Redesigning an antibody Fv against the SpoOM protein of Nannocystis

Target, Nannocystis SpoOM (possibly a single domain): MSFIDRIKHAIVGNGEGIALRDLQTAVRAGEDLRGTLELVGGEHDVNLEGVLLRLDEERLIYDNPRHGDFDFWREAAAVTIPLGRSLAPGERLQVPVVLRLPPDLEPSATHRRYRVTAKLQASGRHPKASALVDVVA

Starting heavy and light chains, each numbered sequentially: VH: EVQLVQSGAEVKKPGESLKISCKGSGYTFTGYDIGWVRQMPGKGLEWMGMIFTEFGLAYYSEKFKVQVTISADKSISTAYLQWSSLKASDTAMYYCARINVAYFDPLDYWGQGTLVTVSS VL: DIVMTQTPLSLSVTPGQPASISCRSSQSLVDQYGDNLLHWYLQKPGQSPQLLIYEASNRFSGVPDRFSGSGSGTDFTLKISRVEAEDVGVYYCMQVFQRPRTFGQGTKVEIK

None of these antibodies was made or assayed, so all structures and binding effects are predictions.

1. The first variant combined heavy F55M, Y59R and Y103I with light Y33D. Heavy Phe55 had touched target Ala109 and Thr110, heavy Tyr59 target Leu60 and Gly68, and heavy Tyr103 target His9, while light Tyr33 hydrogen-bonded to target Arg54 and Asp56. Computed binding stayed about level, leaving the start as the parent sequence. Light Asp33 formed salt bridges with target Arg54 and Lys128, while heavy Ile103 disengaged, so gains and losses may have cancelled.

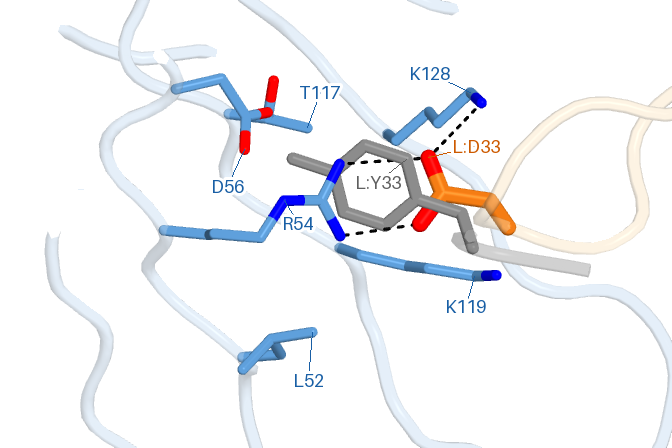
Light Y33D near target Arg54, Lys119 and Lys128, with the old side chain gray, the new orange and target residues blue. The close-ups each come from a single predicted structure, whose polar contacts are dashed; only those that persist from model to model count as bonds in the text.

2. Heavy F104Y came with light D35L and R99S. Heavy Phe104 had rested against target Arg115 and Lys128, light Asp35 had paired with target Lys119 and Lys128, and light Arg99 with target Glu58. By the model, this variant was far less likely to bind. It could not be placed reliably, plausibly because those complementary charges were gone.

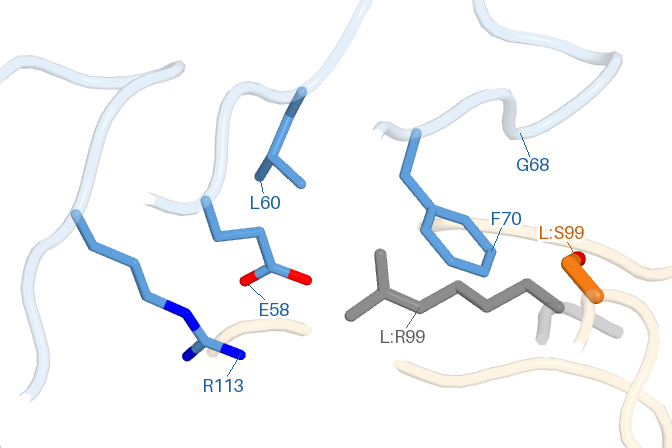
Light R99S overlaid on the parent's pose, near target Glu58 and Arg113.

3. The heavy chain received G31R, E54Q, F55Y and A58P. Of the old residues, only Phe55 made substantial contact, at target Ala109 and Thr110. Predicted affinity was higher, and this became the parent sequence. In a shifted pose, heavy Arg31 met target Leu132 and paired with target Asp134, while heavy Tyr55 kept the ring's packing and added a hydrogen bond to the target Ala109 backbone. Either could explain the gain, since heavy Gln54 and Pro58 made no lasting contact.

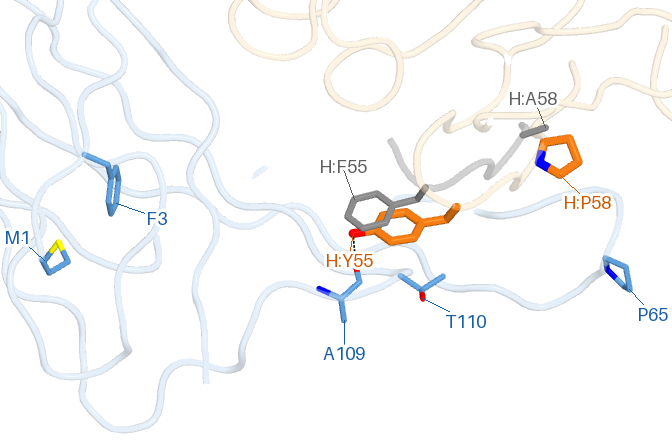
Heavy F55Y and A58P with target Pro65, Ala109 and Thr110.

4. Light Y33K and E55Y replaced a tyrosine contacting target Arg54, Asp56, Glu75 and Lys119, and a glutamate paired with target Lys128. Computed binding went down sharply. No dependable complex emerged, but adding a positive charge and removing a negative one probably suited this lysine- and arginine-rich patch poorly.

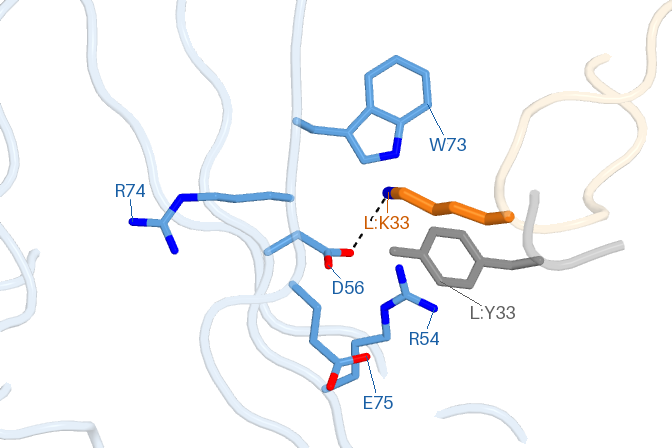
Light Y33K with target Arg54, Asp56 and Glu75.

5. Heavy N100D and Y103L changed an asparagine with no stable partner and a tyrosine lying against target Ile11, Ala129 and Ser130. The variant ranked about level with the parent sequence and was not kept. Neither new residue engaged the target, suggesting that the tyrosine's contacts were dispensable.

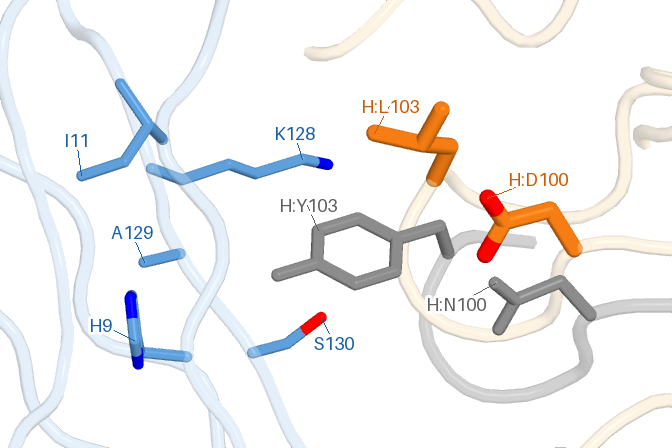
Heavy Y103L and N100D with target Ile11, Ala129 and Ser130.

6. Heavy N100D appeared again, now with heavy L57V. The asparagine had no partner, and the leucine only grazed target Leu60. The modelled interaction got stronger, and both replacements were carried forward. The antibody repositioned, with heavy Val57 against target Leu60 and Phe70, heavy Phe52 against target Phe72, and heavy Asp100 paired with target Arg6 and Lys8. The shorter valine may have allowed a closer hydrophobic fit, although neither replacement was tried alone.

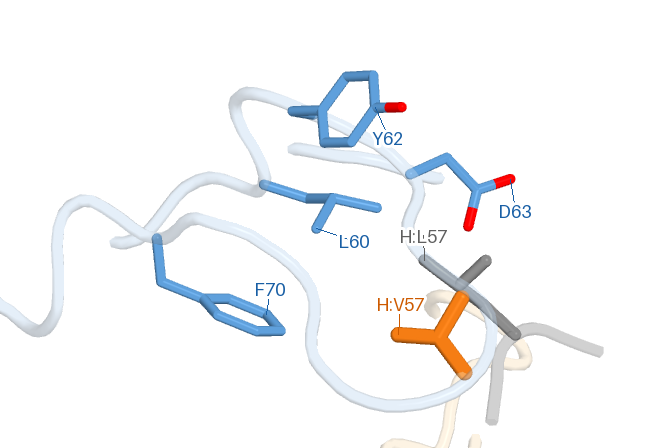
Heavy L57V with target Leu60, Tyr62 and Phe70.

7. Heavy Q54E accompanied light D35Y, N58M and F60D. Heavy Gln54 had hydrogen-bonded to the target backbone at Ala109 and Arg112. Light Asp35 had paired with target Lys119 and Lys128, while light Asn58 touched target Ala10 and light Phe60 brushed target Lys8. Predicted affinity was much lower. Light Tyr35 still reached both lysines but could not balance their charge, and heavy Glu54 lost the backbone bonds, perhaps because glutamate lacks glutamine's hydrogen-bond donor.

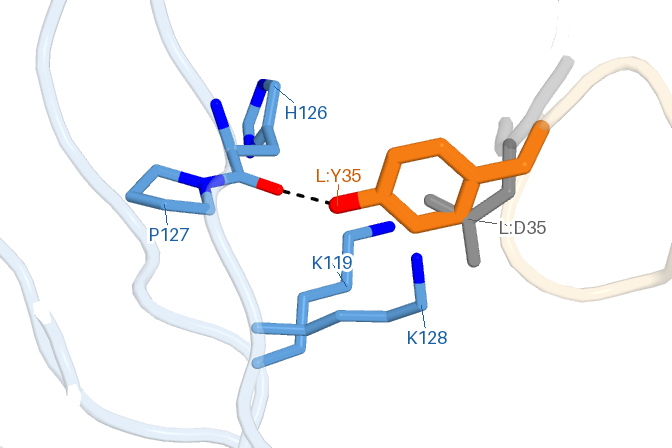
Light D35Y with target Lys119, His126 and Lys128.

8. Heavy V101D was paired with light R59F. The valine had nestled among target Trp73, Arg113 and Leu132, and the arginine had bonded to the target Ile11 backbone. The variant ranked far lower. Heavy Asp101 made backbone hydrogen bonds but no longer touched target Trp73 or Arg113, light Phe59 made little contact, and the pose moved. Placing a carboxylate in a partly hydrophobic site was probably costly.

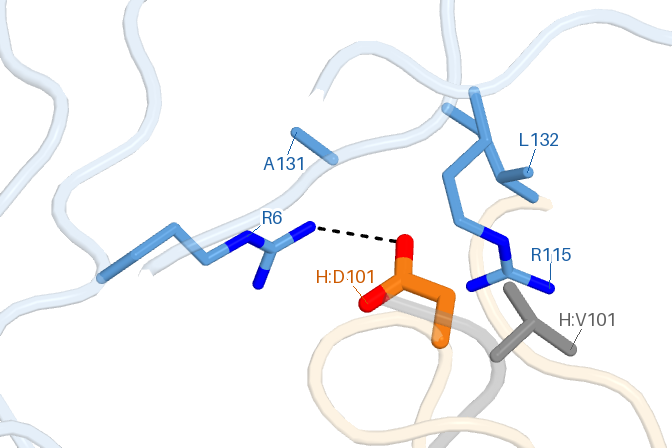
Heavy V101D near target Arg115 and Leu132, with the parent overlaid on the variant's pose.

9. Next came heavy Y55F and D100S. The tyrosine had hydrogen-bonded to target Glu58 amid target Leu60, Phe70, Thr110, His111 and Arg113, and the aspartate had paired with target Arg6 and Lys8. The modelled interaction got much weaker. Heavy Phe55 touched only target Ala109 and Thr110, and heavy Ser100 found no partner. The hydroxyl may have anchored the ring, though the lost salt bridges could also have mattered.

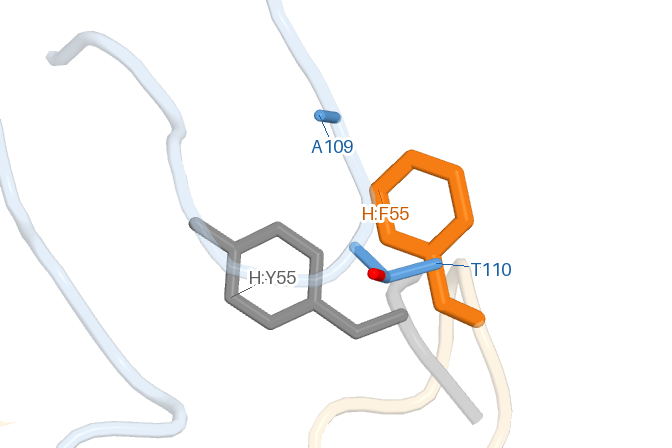
Heavy Y55F near target Ala109 and Thr110, with the parent overlaid on the variant's pose.

10. This variant carried heavy D33F, F52Y and V101D plus light R99I. Heavy Asp33 had paired with target Arg113, heavy Phe52 and light Arg99 had both leaned on target Phe72, and heavy Val101 had sat by target Trp73 and Leu132. The model judged it much less likely to bind. Without a trustworthy pose the cause remained uncertain, though the lost salt bridge and the charge at heavy position 101 were candidates.

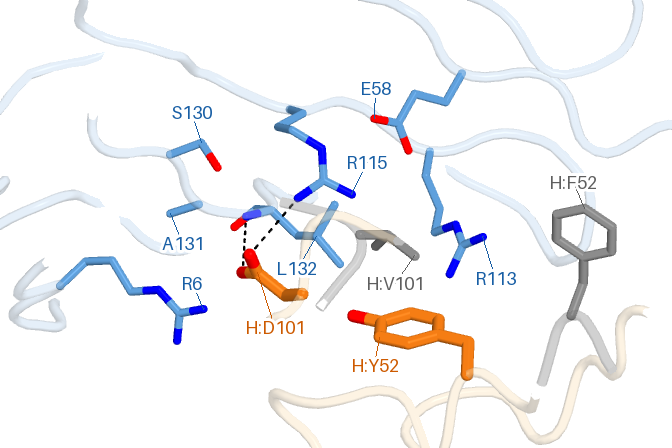
Heavy V101D and F52Y with target Glu58, Arg113 and Leu132.

11. Heavy Y32H and F52N joined light Y54H and R59S. Heavy Tyr32 had skimmed target Arg6, and heavy Phe52 had packed against target Phe70 and Phe72. Light Tyr54 and Arg59 had contacted target Lys8 and Ile11, respectively. Computed binding went down steeply. Heavy His32 gained a hydrogen bond to target Arg6, but the other new residues made little or no contact. Losing the aromatic packing at heavy position 52 likely contributed.

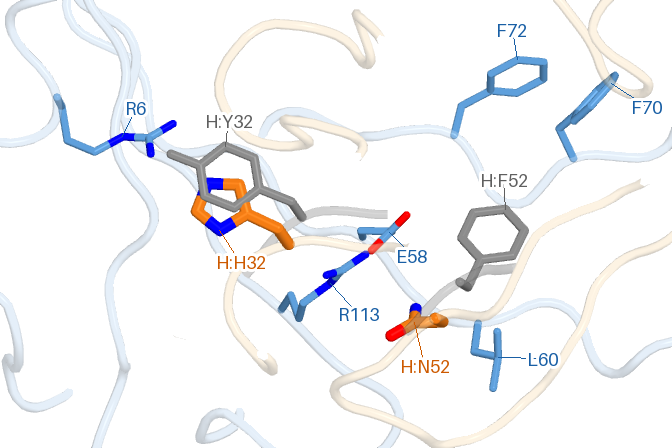
Heavy F52N and Y32H with target Arg6, Phe70 and Phe72.

12. Heavy D100S was combined with light Y33F, Y54I and R59S. Light Tyr33 had hydrogen-bonded to target Glu75, while the others had engaged target Arg6, Lys8 or Ile11. Predicted affinity was lower. Light Phe33 packed more broadly but lost that bond, and the remaining replacements largely let go of the target. The pose also drew heavy Phe52 off target Phe70 and Phe72, and the extra packing apparently could not compensate.

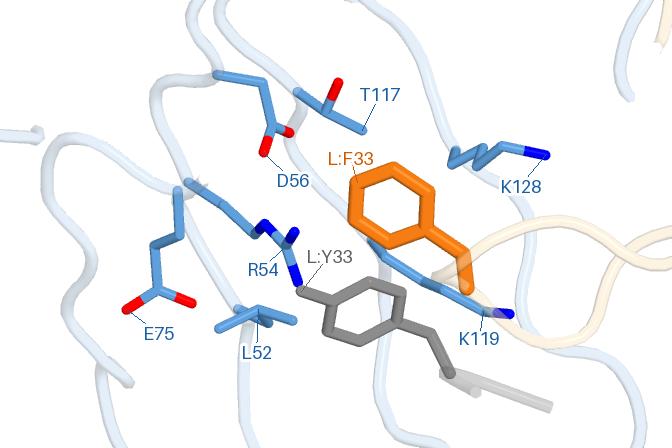
Light Y33F with target Leu52, Arg54, Glu75 and Lys119.

13. Heavy Y59F and light R99T altered residues that both touched target Phe72, with the tyrosine also reaching target His67 and Phe70. The modelled interaction got weaker. Heavy Phe59 moved to target Leu60, light Thr99 merely brushed target His67, and heavy Phe52 left target Phe72. Either replacement may have loosened this aromatic cluster.

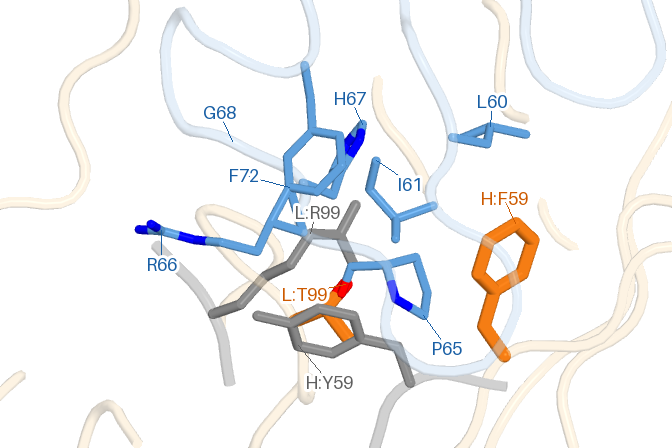
Heavy Y59F and light R99T with target Leu60, His67 and Phe72.

14. Heavy A102T and Y103L came with light P100N. The alanine had contacted target Ser130 and Ala131, the tyrosine target Arg6, Lys8, Ala129 and Ser130, and the proline nothing consistently. Computed binding went up, and the replacements were kept. Heavy Thr102 preserved the alanine's contacts, while heavy Leu103 and light Asn100 had no stable partners. Light Arg99 regained its salt bridge to target Glu58, but heavy Asp100 lost its own to target Arg6. The contacts did not clearly explain the gain.

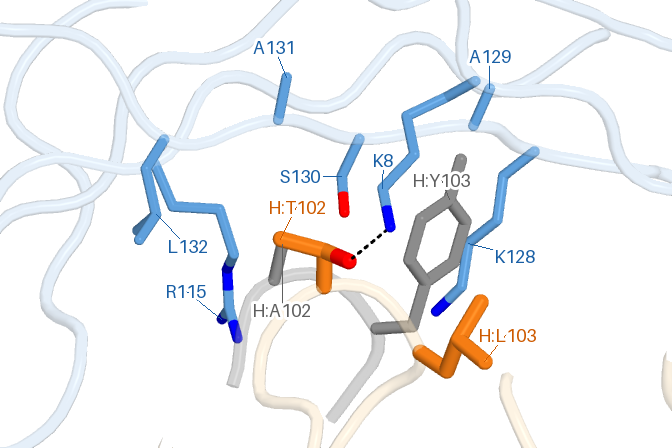
Heavy A102T and Y103L with target Lys8, Ser130 and Ala131.

Variant 14 was the best overall, with a confidently modelled interface and far higher predicted affinity than the start. It carried heavy G31R, E54Q, F55Y, L57V, A58P, N100D, A102T and Y103L, plus light P100N.

Final sequence: VH: EVQLVQSGAEVKKPGESLKISCKGSGYTFTRYDIGWVRQMPGKGLEWMGMIFTQYGVPYYSEKFKVQVTISADKSISTAYLQWSSLKASDTAMYYCARIDVTLFDPLDYWGQGTLVTVSS VL: DIVMTQTPLSLSVTPGQPASISCRSSQSLVDQYGDNLLHWYLQKPGQSPQLLIYEASNRFSGVPDRFSGSGSGTDFTLKISRVEAEDVGVYYCMQVFQRNRTFGQGTKVEIK

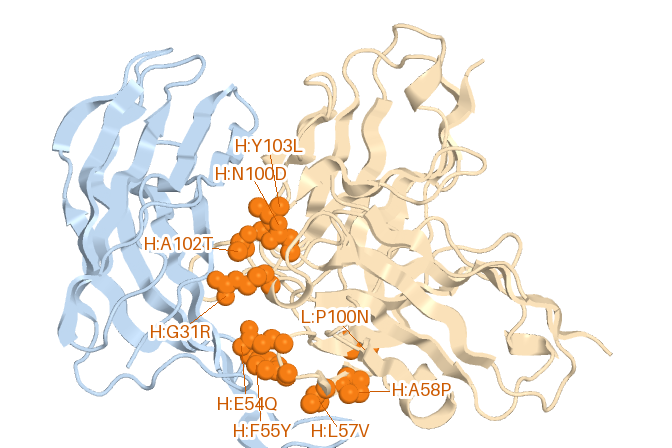
The final complex, with the target pale blue, the antibody pale orange and side chains differing from the start as orange spheres.

Because replacements always came in groups, individual preferences remained inferences. The predictions favored a hydrophobic cluster against target Leu60, Phe70 and Phe72, built from heavy Phe52, Tyr55, Tyr59 and a compact Val57. Nearby, they favored hydrogen-bonding side chains, with heavy Tyr55 reaching target Glu58 and heavy Gln54 the target backbone.

Around that cluster, they favored complementary charges: heavy Arg31 for target Asp134, heavy Asp33 for target Arg113, light Arg99 for target Glu58, and acidic light Asp35 and Glu55 for the target's Lys119 and Lys128 patch. Hydrophobic heavy Val101 and Phe104, with the backbone of heavy Thr102, held the strands around target Arg115 and Ser130, whereas heavy position 103 needed no ring. Variants fared worse in the model when they removed those charge pairs, disturbed the aromatic cluster, or placed serine at heavy 100, aspartate at heavy 101 or lysine at light 33.